# Mutating a minibinder against a DUF4440 domain protein

The surface this binder covers is mostly β-sheet, with exposed tryptophans and aliphatic side chains interspersed with polar and charged ones. It belongs to a DUF4440 domain-containing protein from Alphaproteobacteria. The binder is a 66-residue miniprotein with three helices, and it lays the first two across the sheet. All structures and binding effects described here are computed, and none has been measured at the bench.

Target sequence: MADIAAEIETLEHRFMRAWMRREAGELRKLAARDFMMIVASEPSQLLDRPSFVEAMSGPFSCQGFRFNEVCVRKHGRSAWFTASAELELKIDRRDWTGKFWISDLWMKGRVKRGWKLVERSLARTDSDDKLPASIRHLQLWH

Starting binder: MKKIFNMMLSVLILRAQVIKKASPKTRKRLKKNFQHKAAIYQDMVKEANDEYHQKKVEKVLKAVNS

Co-folded model of the target and the binder:
């Protein structure tokens, strides 16, 4: 009960390591089947779980991360994680390293007690760089 | 806390825009996830007695449900 922030932060580190190591199986263990990633750009980009897994195995790589200004709030079986983050990203070999706001929704199952990541929102805060075209074709809704 | 509320509101507004553009089938699923996030946000802003953000999230909810 008192450990919700530590628990969610541990899961956040596991998610980032799975991304960095391109571990599709581990990513699927952490992310819900209806997982969505939103990259807040102009226009915004939406990736579901299969699309993100494909993207991270190819053009959308993460080389490192550091979370700052972490906030975790739990309400019932849901938890909202937010952080300012320094992310070392590459998109189709282009450097997209910068500062980001991360907003994640985690939900806990009633029968299986594990937390699953249902949604990640990612917004670059240190420039107005657009998301490269190389991963836009993986979006389901745009 | 105000900074965090502004960020969370921005995410909700972004989700509302994505929902508007989605197909009818996809929209239903996206609305469900949006409602979970909005409920957490509403509880947080009510706990903080933040009338500004309470009114803002109500406007976003109306737009999504209309």

Each mutant is built on the best design so far, the current lead, and compared with it. Mutations are always in the binder.

## Val11Met

Val11, on the binder's first helix, rests against target Ser121. With methionine in its place, the binder is predicted to bind far better, and this mutant becomes the current lead. The pose shifts, Met11 lies against target Trp101 and Ser103, and binder Ile40 picks up target Arg73. The longer, flexible side chain probably reaches a part of the sheet that valine cannot.

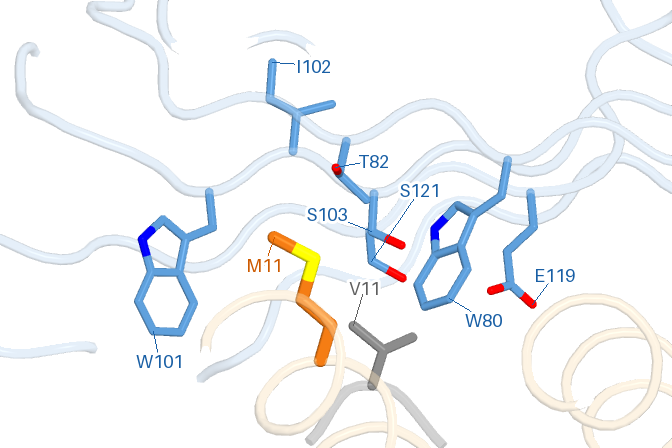
Val11Met, with the old side chain in gray, the new one in orange, and target residues including Trp101, Ser103 and Ser121 in blue. Each close-up shows one of several predicted models, with close polar atoms joined by dashes; only those that persist from model to model count as bonds in the text.

## Leu14Phe

Leu14, a turn further along the same helix, only grazes target Ala40 and Ala123. Phenylalanine shifts predicted binding sharply for the worse. No reliable pose emerges, so there are no new contacts to interpret, but the space may be too tight for a rigid ring.

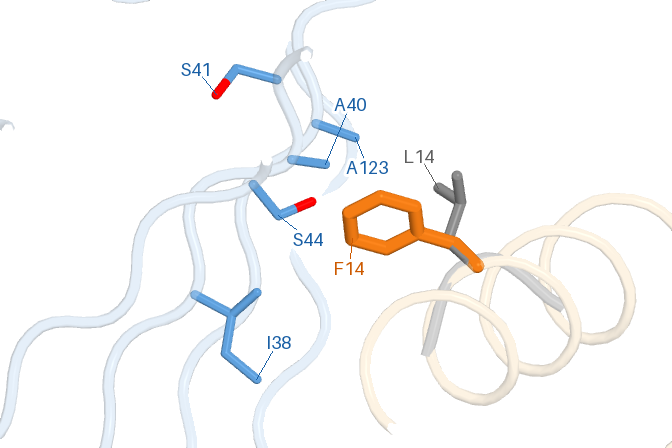
Leu14Phe laid onto the earlier design's pose, near target Ile38, Ala40 and Ala123.

## Ile40Tyr

Ile40, on the binder's second helix, nestles among target Arg73, His75, Ser78, Ala79 and Trp80. Under Ile40Tyr, computed binding is far worse. The binder cannot be placed with confidence, plausibly because such a closely surrounded position has no room for tyrosine.

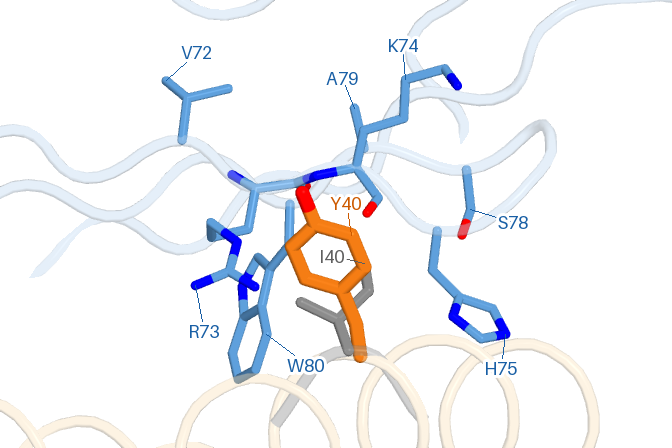
Ile40Tyr superposed on the earlier pose, among target Arg73, His75, Ser78 and Trp80.

## Arg29Lys

Binder Arg29, also on the second helix, leans on Asp34 in a target loop. Lysine makes the modelled binder stickier, and the mutation is carried forward. Lys29 keeps the contact and adds a salt bridge to that aspartate, although binder Arg15 loses a hydrogen bond to target Ser121. Since the charge is unchanged, the gain probably comes from better geometry for the ion pair.

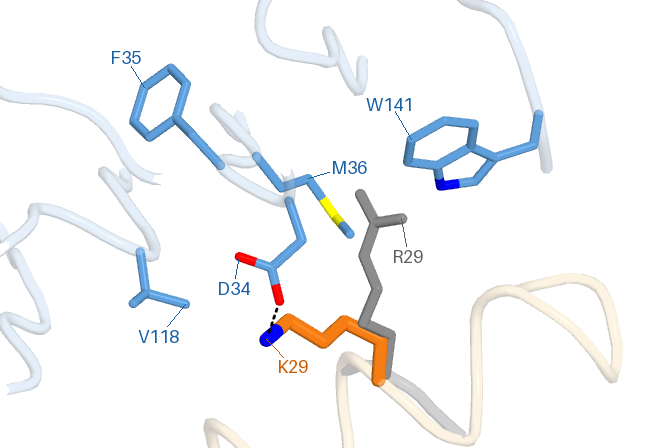
Arg29Lys beside target Asp34, Phe35 and Met36.

## Asn6Asp

Asn6, on the binder's first helix, has no steady contact with the target. Changing it to aspartate leaves the predicted hold far looser, so the lead stands. Asp6 makes no steady contact either. Elsewhere, binder Met11 loses target Thr82 and Ile102, and binder Thr26 loses target Met36, but these indirect changes do not clearly explain so large a drop.

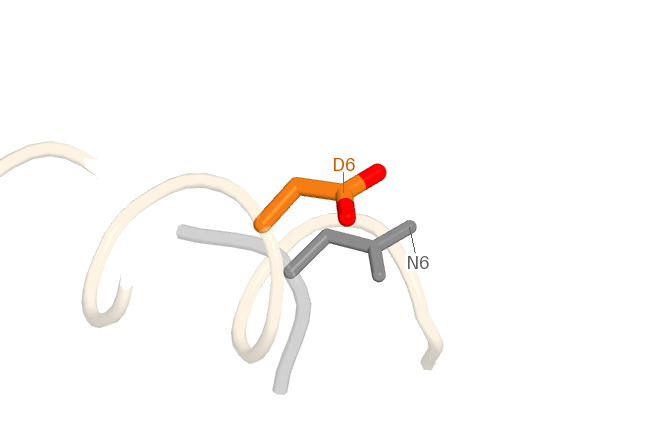
Asn6Asp, with no target residue close enough to draw.

## Met8Gln

Met8, on the binder's first helix, lies over target Trp80 and Thr82. With glutamine there, the binder is expected to bind far better, and this becomes the current lead. Gln8 retains both contacts and adds a hydrogen bond to the threonine. Binder Met7 also gains that threonine, while Met11 gains target Ser121 and Ala123.

Glutamine likely suits this spot because it is long enough to cover the ring and offers an amide to the neighboring hydroxyl. The contacts lost with Asn6Asp disappear here too, so their loss is a poor explanation for that earlier result.

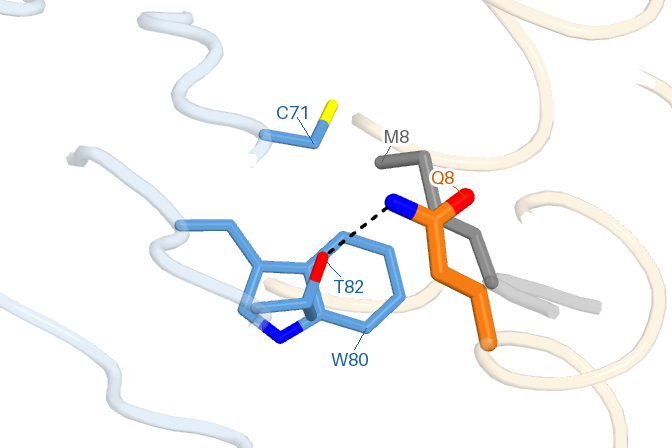
Met8Gln with target Cys71, Trp80 and Thr82.

## Ala16Gly

Ala16 sits in the binder's first helix without steadily touching the target. Putting glycine into the lead here moves predicted binding strongly in the wrong direction. The pose shifts, and despite some new contacts, binder Lys3 loses its salt bridge to target Glu69, Gln8 its hydrogen bond to target Thr82, and Met7 its contact with the same threonine. Glycine may loosen the helix that presents these side chains.

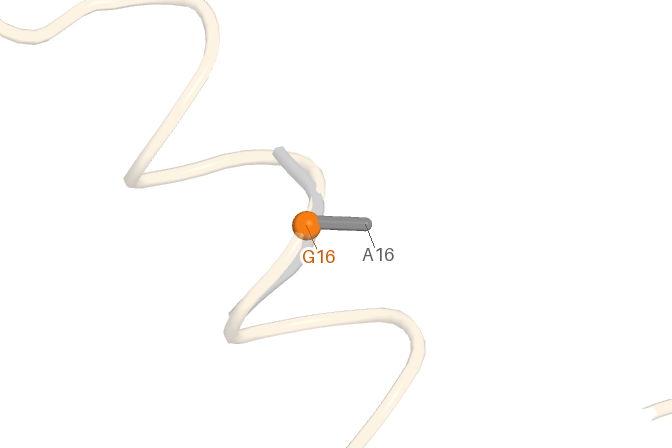
Ala16Gly, with the old binder laid onto the new pose and no target residue near enough to draw.

## Ala63Arg

Ala63, on the binder's third helix, has no stable partner on the target. With arginine, modelled binding is worse. Arg63 finds no partner either, while binder Val18 loses target Leu46 and binder Met44 loses target Trp80. The effect looks indirect, and the contacts do not reveal its cause.

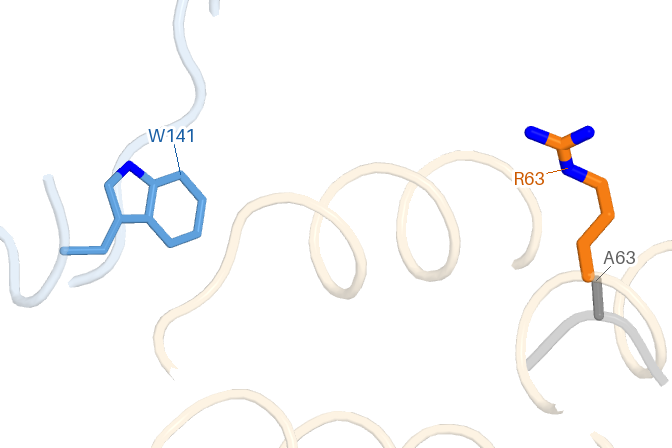
Ala63Arg with target Trp141.

## Lys20Arg + Ile40Gln + Glu47Ser

In the lead, Lys20 on the first helix makes no steady target contact. On the second, Ile40 touches target Arg73, His75, Ala79 and Trp80, and Glu47 forms a salt bridge with that arginine. Together, the mutations render the binder far less sticky in the prediction, with no trustworthy pose. Making a packed position polar and removing an ion pair could both hurt, but their effects cannot be separated here.

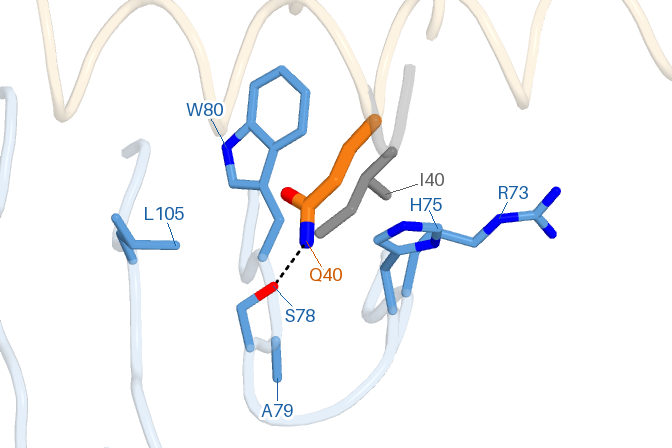
Ile40Gln among target Arg73, His75, Ala79 and Trp80.

## Leu12Tyr

Leu12, on the binder's first helix, presses against target Trp80. The change to tyrosine greatly loosens the computed hold. Tyr12 only brushes the tryptophan, and contacts rearrange: binder Ile4 gains target Trp101, for instance, while binder Ser10 loses it and Met11 loses target Ser103. The larger ring probably cannot sit where leucine does and disturbs its neighbors.

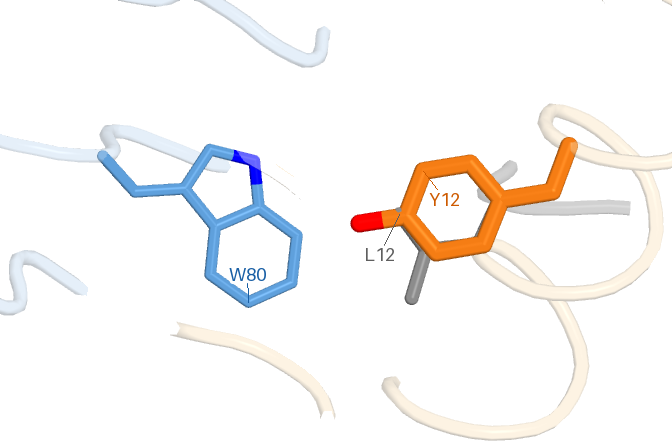
Leu12Tyr next to target Trp80.

## Phe5Leu

Phe5, near the binder's N-terminus, makes no lasting target contact. With leucine in place, the binder is predicted to bind about the same, and the lead keeps phenylalanine. Leu5 also stays off the target, which likely explains the tolerance. Binder Asp43 gains a hydrogen bond to target His75, while binder Met44 loses target Trp80.

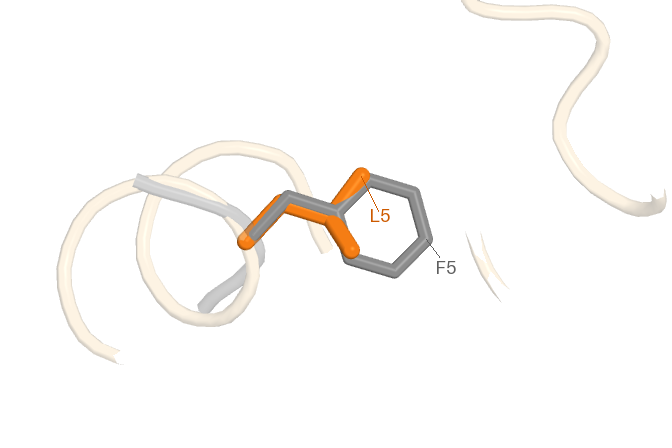
Phe5Leu, with no target residue within drawing distance.

## Leu12Met + Tyr41Arg + Lys59Asn

Binder Leu12 and Tyr41 meet target Trp80 from the first and second helices, while Lys59 on the third has no steady contact. The combination shifts predicted binding very unfavorably, and no dependable pose is found. Altering two partners of the same tryptophan is a plausible cause, though no single mutation can be blamed.

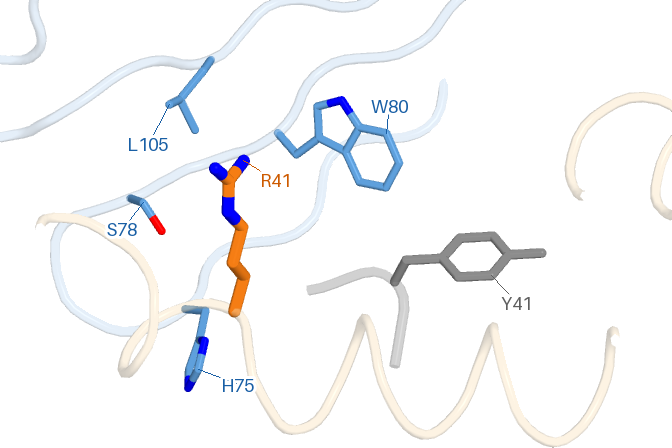
Tyr41Arg laid onto the earlier pose, near target His75, Ser78, Trp80 and Leu105.

## Glu47Ile

Glu47, on the binder's second helix, pairs with target Arg73. Under Glu47Ile, binding is predicted to be worse. Ile47 has no steady target contact, though binder Thr26 regains target Met36. The missing salt bridge is the likely cost, since isoleucine offers no countercharge to the arginine.

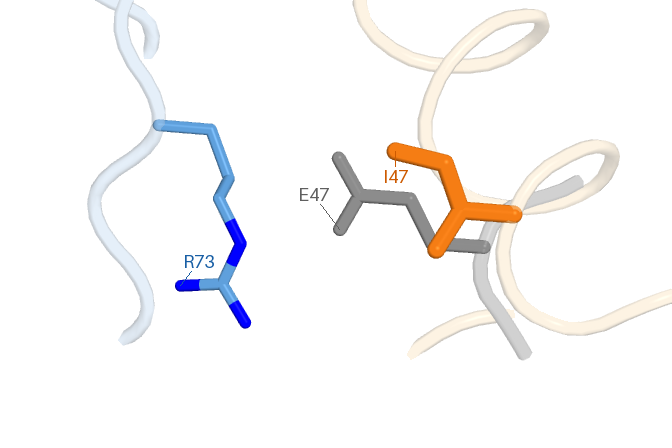
Glu47Ile beside target Arg73.

## Asn6Asp + Arg15Ser + Lys37Met

Binder Asn6 has no steady contact, whereas Arg15 on the first helix and Lys37 on the second both form salt bridges with target Glu119. Arg15 also touches target Ile38, and Lys37 lies along target Trp80 and Leu105 while hydrogen bonding to target Ser103. These mutations make the modelled binder stickier, and all three enter the current lead.

Asp6 still has no partner, Ser15 scarcely reaches the glutamate, and Met37 keeps the tryptophan and leucine contacts without the polar bonds. Binder Leu14 gains target Ile38, binder Leu30 gains target Met36, and binder Asp43 hydrogen bonds to target His75. Perhaps the salt bridges did not repay the cost of burying their charges. Asn6Asp was strongly unfavorable alone in an earlier lead, so either its effect depends on context or the other mutations outweigh it.

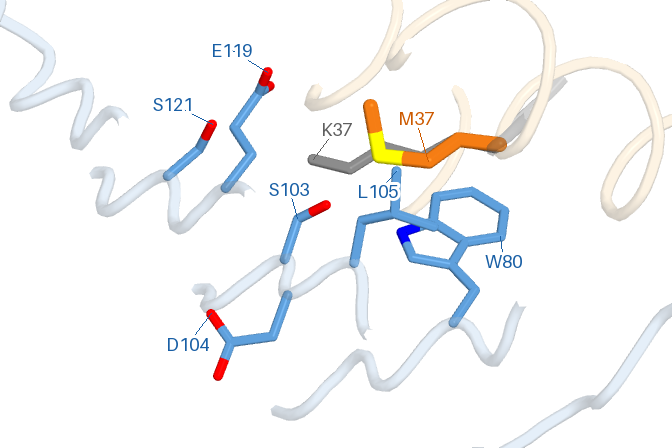
Lys37Met with target Trp80, Ser103, Leu105 and Glu119.

## Met37Ser

The binder's new Met37 contacts target Trp80 and Leu105. Changing it to serine leaves the expected hold neither appreciably tighter nor looser, and methionine stays. Ser37 keeps only the tryptophan, while binder Ile40 gains target Ala79. A long hydrophobic side chain is apparently not essential here.

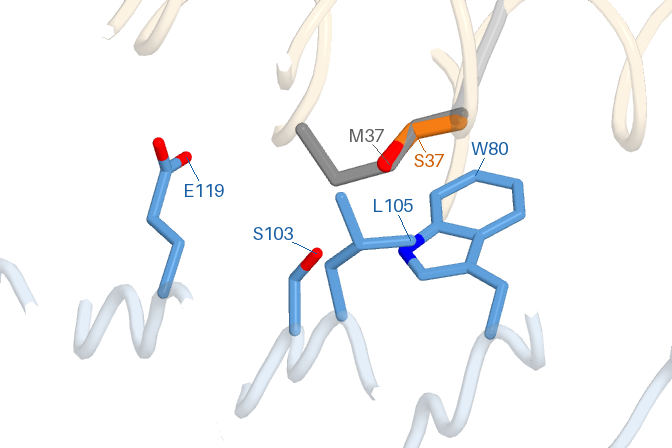
Met37Ser near target Trp80, Ser103, Leu105 and Glu119.

## Asp43Ser

Asp43, on the binder's second helix, hydrogen bonds to target His75. With serine in place, the binder is computed to bind about as well, and the lead is unchanged. Ser43 merely skims target Arg73, and binder Lys29 loses its salt bridge to target Asp34. Neither polar link seems decisive in this background, possibly because water competes for both.

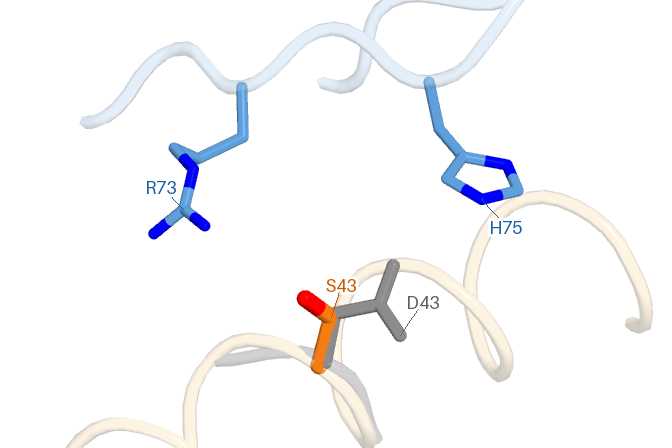
Asp43Ser with target Arg73 and His75.

## The design with Asn6Asp + Met8Gln + Val11Met + Arg15Ser + Arg29Lys + Lys37Met

The best design overall carries these six mutations. It is predicted to bind far better than the starting binder, and its interface is modelled with confidence.

Final binder: MKKIFDMQLSMLILSAQVIKKASPKTRKKLKKNFQHMAAIYQDMVKEANDEYHQKKVEKVLKAVNS

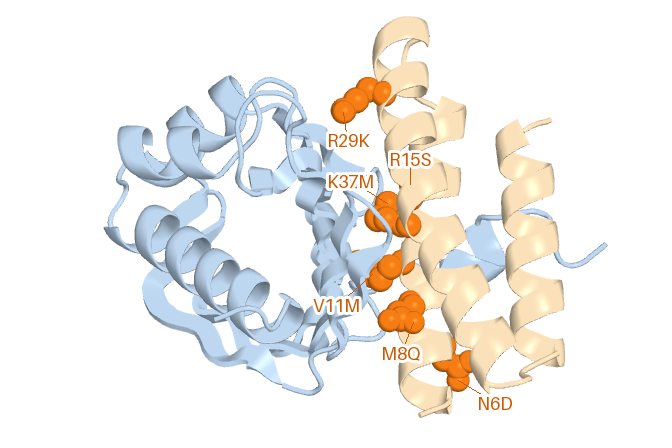
The whole final complex, with the target in pale blue, the binder in pale orange, and side chains that differ from the start as orange spheres.

## What this target wants from a binder

The predictions favor two helices fitted closely around target Trp80 and Trp101. On the binder's first helix, the clearest gains come from a long, flexible methionine at position 11, reaching target Trp101 and Ser103, and a glutamine at 8 that both packs and hydrogen bonds to target Thr82. Leucine is preferred to the aromatic residues tried at 12 and 14.

On the second helix, the predictions favor keeping a compact hydrophobic isoleucine at 40 and an acid at 47 opposite target Arg73. Binder Tyr41 and Met44 help cover target Trp80, although neither is tested alone. Lysine is preferred to arginine at 29, near target Asp34, even if its salt bridge appears dispensable. Positions 37 and 43 each tolerate serine, and salt bridges to target Glu119 are not required.

The models argue against forcing larger rings into binder positions 12, 14 and 40, putting glycine at 16, or putting arginine at 63. Those last two positions have no steady target contact, so even changes away from the interface can weaken predicted binding.